The target is a carrier domain-containing protein from Pseudomonadota.

Target sequence: MNENTVGTHTIDEIILIISEVLQLSDRVRQRMTAETQLLGAVPEFDSMAVVSVITALEEHYGFVIDDDEVEASTFETVGSLVDFVNGKLL

Starting binder sequence: SNRGLLEVLLLLYIIAVERMEEAGEPPKITVEEVESLIEAAAERLDKAKFKDKKERRRAIEAIVEYVNRLIFNGDADEDDDDQ

Modelled complex:
Amino acid sequence: MNENTVGTHTIDEIILIISEVLQLSDRVRQRMTAETQLLGAVPEFDSMAVVSVITALEEHYGFVIDDDEVEASTFETVGSLVDFVNGKLL
Amino acid sequence: SNRGLLEVLLLLYIIAVERMEEAGEPPKITVEEVESLIEAAAERLDKAKFKDKKERRRAIEAIVEYVNRLIFNGDADEDDDDQ
């Protein structure tokens, strides 16, 4: 009961977080999938966005992300970010 | 370490500079200058004493804002009192 459900609901939550931080339109948000590329592919996903997304994830899920826990592959796709978050939630 | 948030930020800045050059809107600083700034920032962050990770994250946000301004405005090499 107290632990969040891991899996498909996490991807929807992360898509919403990304969309809010980047101020993406509903049309763009609705097209996002686990295969959607982020780092290097979405112009809005810049250096400021990465820091903001990390902060939003920490606030939403209640965990702490150390700066050394992330790398370029973490932000490669929506799916890779979901996998990272799932790892934090165990 | 060769990993971490600062490496992600550096990669993103390099991409941004390259996109500006391709778009015909050259940035005010070079990729080499961005690399130097990030390396200097990393050293300062490693030496700094932060009360918690939130304070460290705020310092990183300030660095990001500063580098963004340099890319678009190209602050002068000397101290400039005029903005």

All structures here are modeled, and every effect on binding is a prediction drawn from them rather than a measurement.

The L12F/R57W mutant is inferior to the starting design by the score. In that parent, binder Leu12 rests against target Leu39, Asp46 and Val50, while binder Arg57 forms salt bridges with target Glu58 and Asp67. The mutant cannot be placed reliably. Added bulk or lost charge pairing could be responsible, but the two changes cannot be separated.

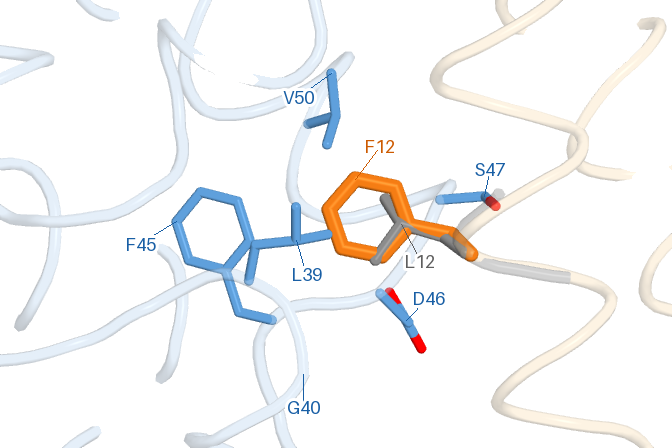
L12F near target Leu39, Asp46 and Val50, with the old side chain in gray, the new one in orange and target residues in blue. In every panel, a dashed line is a polar contact in that particular model; the text counts only contacts that most of the models share.

With E65L/N68M, predicted affinity is essentially unchanged. On the binder's third helix, Leu65 lies against target Met48 just as glutamate did. Asn68 only grazed that methionine, and its replacement finds no stable partner. The extra hydrophobic surface appears to add little, and the parent stays.

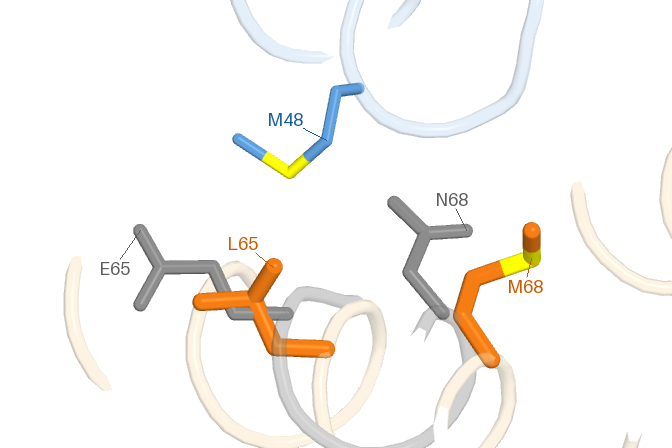
E65L/N68M beside target Met48.

N68L alone makes predicted affinity fall sharply. No dependable binding arrangement emerges, a surprising result for a binder residue with only a faint contact to target Met48. Methionine was tolerated here alongside E65L, so hydrophobicity alone is an unconvincing explanation.

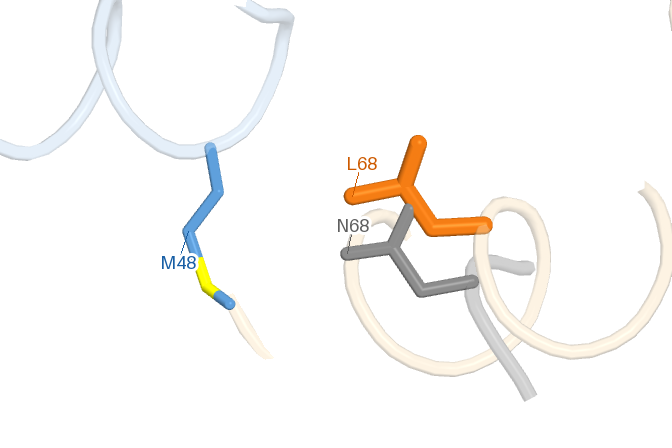
N68L beside target Met48.

E65R is superior by the score and becomes the parent. Binder Arg65 touches target Met48 more lightly than glutamate did, so the contacts do not account for the gain. One possibility is that exchanging a negative charge for a positive one suits a target rich in acidic residues.

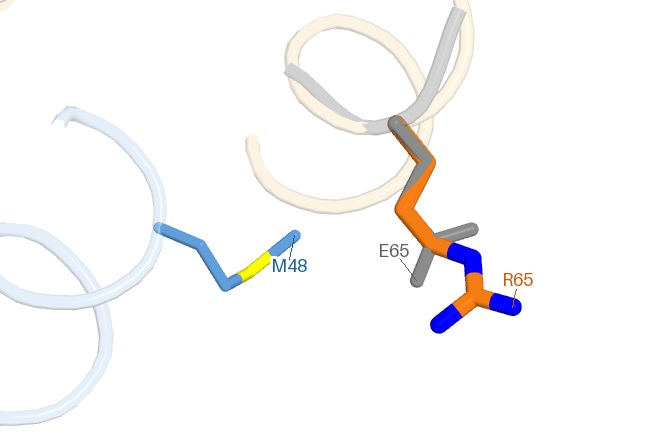
E65R with target Met48.

Predicted affinity falls steeply for L9E/R57Q. Leu9, on the binder's first helix, lay against target Ser47 and Val51, and binder Arg57 paired with target Glu58 while hydrogen-bonding to Thr55 and the Ile65 backbone. The mutant has no trustworthy placement. Either burying a carboxylate near valine or removing the salt bridge could be costly.

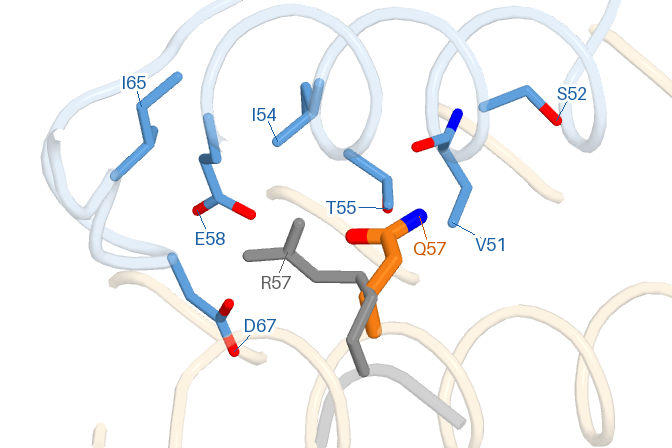
R57Q, overlaid on the earlier design's pose, near target Thr55, Glu58, Ile65 and Asp67.

V8T is far inferior by the score. Binder Val8 nestled against target Val50, Glu71 and Phe75. Threonine keeps Glu71 and hydrogen-bonds to the target's Ala72 backbone, but loses both Val50 and Phe75, and binder Arg57 slips off target Val51. Since threonine and valine are nearly the same size, this site probably needs a nonpolar side chain more than a hydrogen bond.

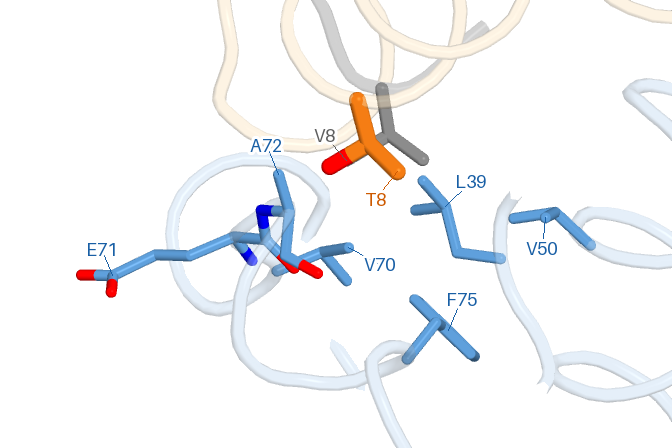
V8T among target Val50, Glu71, Ala72 and Phe75.

For G4H, predicted affinity falls. Gly4, in the loop before the binder's first helix, only skimmed target Asp67, Asp68 and Val70. Histidine leans on Asp68 and hydrogen-bonds to its backbone. Elsewhere, binder Val8, Lys53 and Arg57 lose contact with target Phe75, Val64 and Thr55, respectively. The new bond brings no net benefit, though it is unclear which losses matter.

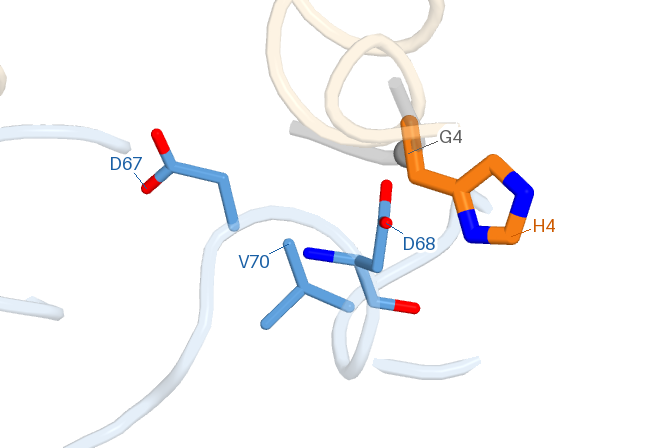
G4H near target Asp67, Asp68 and Val70.

L5T proves much inferior by the score. Leu5, on the binder's first helix, sat against target Ile54, Asp67 and Val70, with a backbone-to-backbone hydrogen bond to Asp67. With threonine, the model finds no convincing complex. A shorter, more polar side chain probably cannot cover the hydrophobic patch formed by Ile54 and Val70.

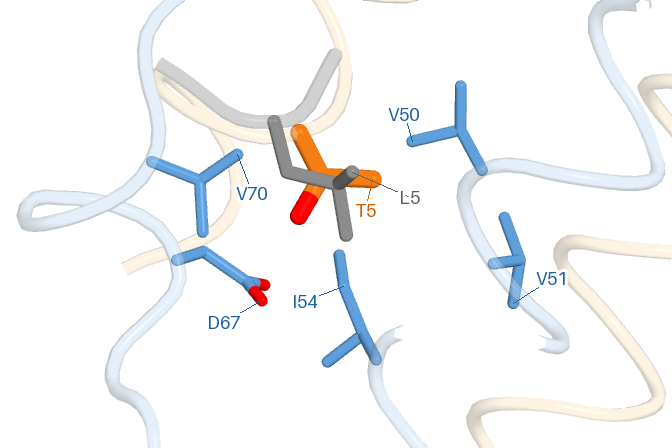
L5T beside target Ile54, Asp67 and Val70.

L12M/E61L brings a large fall in predicted affinity. Binder Met12 retains leucine's contacts with target Asp46, Ser47 and Val50 and also reaches Leu39 and Phe45. On the third helix, binder Leu61 meets target Val51 as glutamate did. These contacts do not explain the loss, and neither change can be singled out.

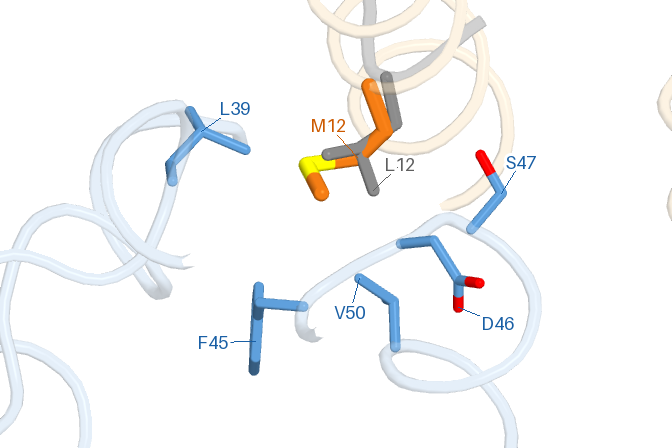
L12M with target Leu39, Phe45, Asp46, Ser47 and Val50.

R56E is inferior to the parent by the score. Arg56, on the binder's third helix, formed a salt bridge with target Asp67. Glutamate instead places a second negative charge close to that aspartate, so attraction likely gives way to repulsion.

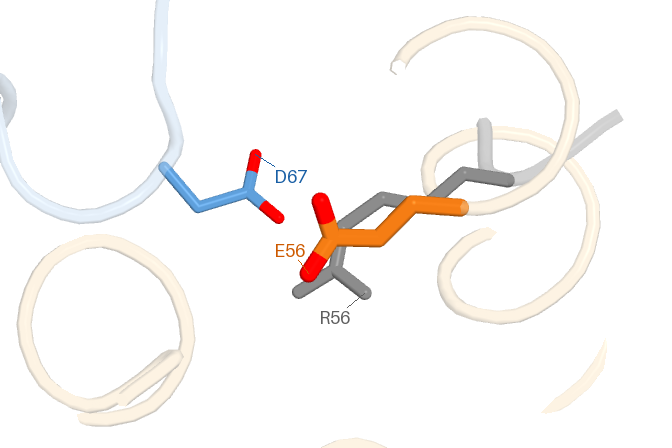
R56E opposite target Asp67.

Predicted affinity also falls with N2V/G4P. Both binder loop positions had only glancing contacts, and now Val2 rests on target Asp67 and Pro4 on Asp68. Meanwhile, binder Leu5 loses target Ile54, and binder Val8 loses target Phe75. Nonpolar groups against aspartates may be a poor trade for those contacts, although the share of each change is unknown.

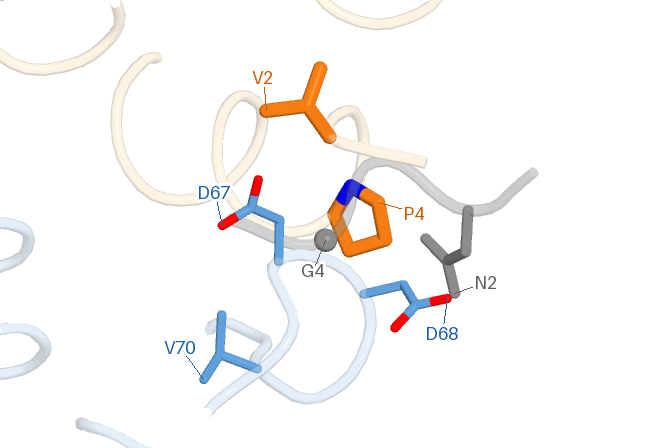
N2V/G4P near target Asp67, Asp68 and Val70.

With Y13L, predicted affinity rises, and this mutant becomes the parent. Leucine on the binder's first helix touches target Ser47 as tyrosine did. Binder Asn68 gains a hydrogen bond to that serine, while binder Lys53 leaves target Val64 and binder Arg57 loses its bond to target Thr55. The smaller side chain may let the helices settle more comfortably around Ser47.

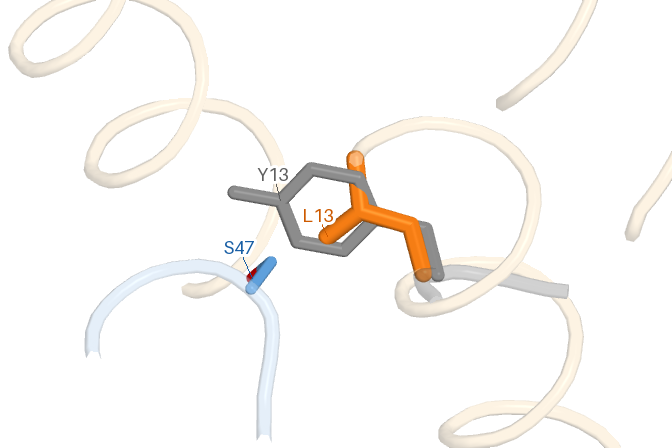
Y13L beside target Ser47.

G4K is about level with the parent by the score and is not kept. Binder Lys4 lies along target Asp68, but binder Val8 loses target Val50 and Phe75, and binder Leu11 loses target Leu39. Positive charge near the aspartates might offset these losses, though no salt bridge appears. Unlike histidine, lysine is tolerated here.

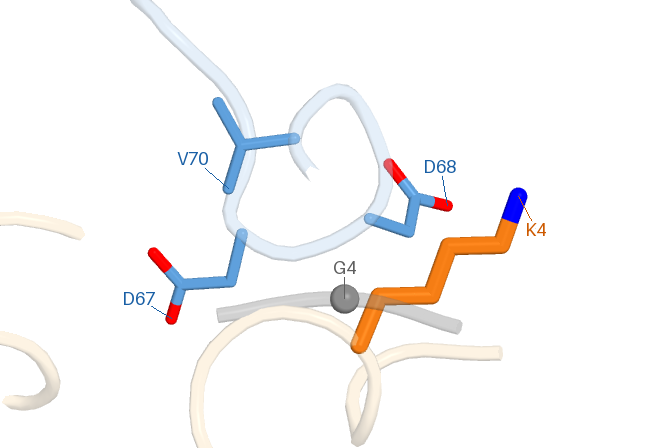
G4K near target Asp67, Asp68 and Val70.

The L11I/K53H mutant is superior by the score, and both changes pass into the new parent. Binder Ile11 only brushes target Leu39 and Ala72, where leucine had firmer contact with Leu39, and binder Leu12 also loses Leu39. On the third helix, position 53 gives up lysine's salt bridge to target Asp66, and histidine instead hydrogen-bonds to target Glu58 and rests on Val64. That exchange could help, but the gain belongs to the pair.

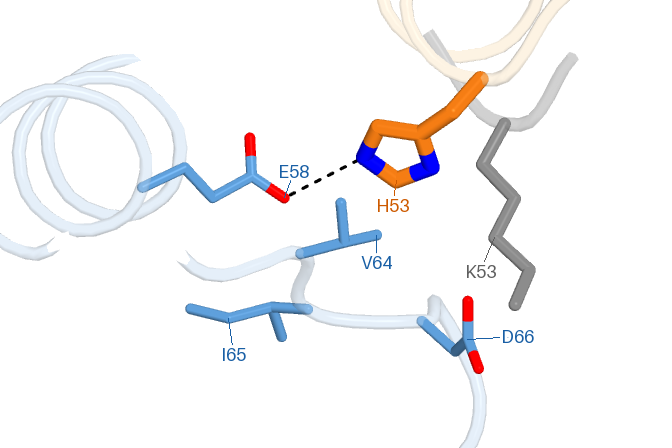
K53H among target Glu58, Val64, Ile65 and Asp66.

Under G4K/L12P, predicted affinity falls a long way. Binder Lys4 again meets target Asp68. Binder Pro12 keeps target Asp46 and Ser47 and picks up Leu39, but loses Val50, as does binder Val8. New contacts from binder Ile11 and Ile15 to target Leu39 and Gly40 do not compensate. G4K was neutral in the previous parent, so suspicion falls on proline, which lacks the backbone NH needed for helical hydrogen bonding.

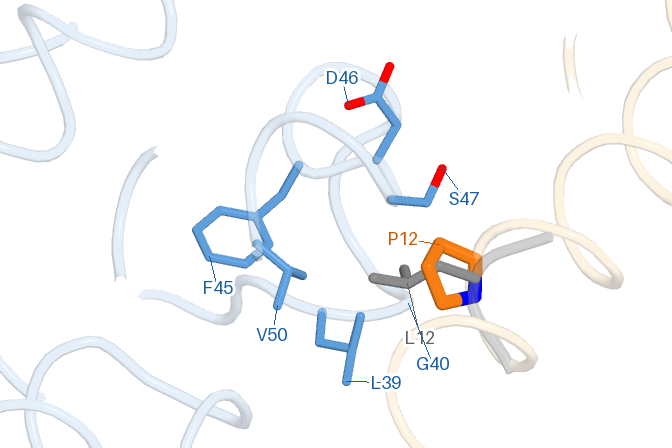
L12P near target Leu39, Asp46, Ser47 and Val50.

By the score, L12Q is greatly inferior. Binder Gln12 touches target Leu39, Asp46 and Ser47 and hydrogen-bonds to the Phe45 backbone, but gives up leucine's contact with Val50. An amide probably suits this partly hydrophobic site poorly. Met12 kept Val50 in a mutant that also fared badly, so that contact alone is no guarantee.

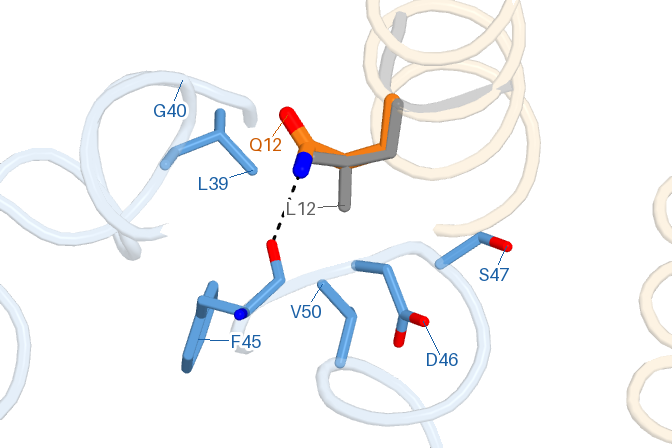
L12Q with target Leu39, Phe45, Asp46, Ser47 and Val50.

L5N/R57V makes predicted affinity fall heavily. Binder Leu5 covered target Ile54 and Val70, and binder Arg57 bridged target Glu58 and Asp67 while bonding to the Ile65 backbone. The mutant's position on the target is uncertain. Asparagine is polar and valine cannot form salt bridges, so either change could contribute.

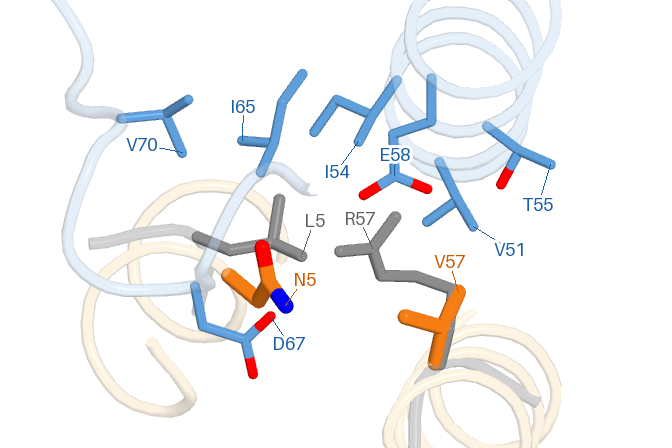
L5N/R57V, overlaid on the earlier design's pose, near target Ile54, Glu58, Ile65, Asp67 and Val70.

I15L leaves predicted affinity about where it was, and the parent stands. Either side chain at this position on the binder's first helix makes only marginal contact with target Gly40, which probably explains why moving the branch point matters so little.

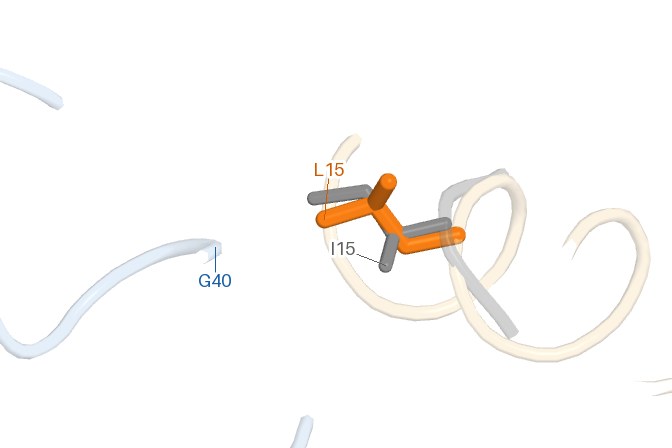
I15L beside target Gly40.

The L5Q mutant is far inferior by the score. Binder Gln5 still reaches target Ile54 and Val70 and keeps the backbone hydrogen bond to Asp67, but no longer packs against that aspartate. Binder Arg57 also loses its salt bridge to Asp67. Together with the threonine and asparagine mutants, this suggests that the patch needs nonpolar character as well as reach.

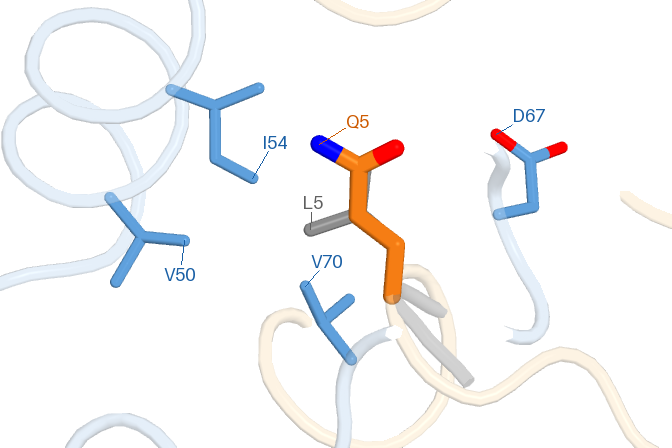
L5Q among target Val50, Ile54, Asp67 and Val70.

The best design carries L11I/Y13L/K53H/E65R. It is far superior to the starting design by the score, and its interface is predicted with confidence.

Final binder sequence: SNRGLLEVLLILLIIAVERMEEAGEPPKITVEEVESLIEAAAERLDKAKFKDHKERRRAIEAIVRYVNRLIFNGDADEDDDDQ

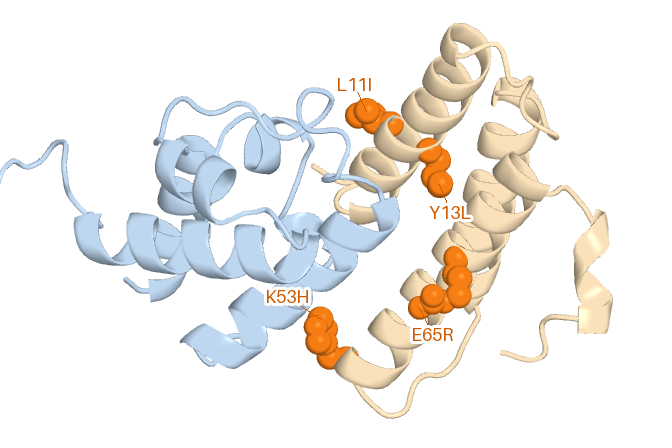
The whole final complex, with the target in pale blue, the binder in pale orange and side chains that differ from the start as orange spheres.

For this target, the predictions favor a hydrophobic stripe along the binder's first helix. Leu5 covers target Ile54 and Val70, Val8 meets Val50 and Phe75, Leu9 meets Val50 and Val51, and Leu12 spans Asp46, Ser47 and Val50. Leucine is preferred to tyrosine at binder position 13, beside target Ser47. Farther along, binder position 15 accepts isoleucine or leucine, and binder Arg19 bonds to the target's Gly40 backbone.

On the binder's third helix, the predictions favor positive charges and hydrogen-bond donors facing the target's acids: Arg56 at Asp67, Arg57 at Glu58 and Asp67, and His53 at Glu58. The evidence for His53 and Arg57, like that for Leu9, comes only from paired changes. Binder Glu61, Val64 and Arg65 surround target Met48, with arginine preferred to glutamate at 65, and binder Asn68 bonds to target Ser47.

The models argue against polar side chains at binder positions 5, 8 and 12, even when they add a hydrogen bond. They also disfavor proline within the first helix, an acid facing target Asp67 and leucine at binder position 68. Extra contacts from the binder's N-terminal loop bring no predicted gain.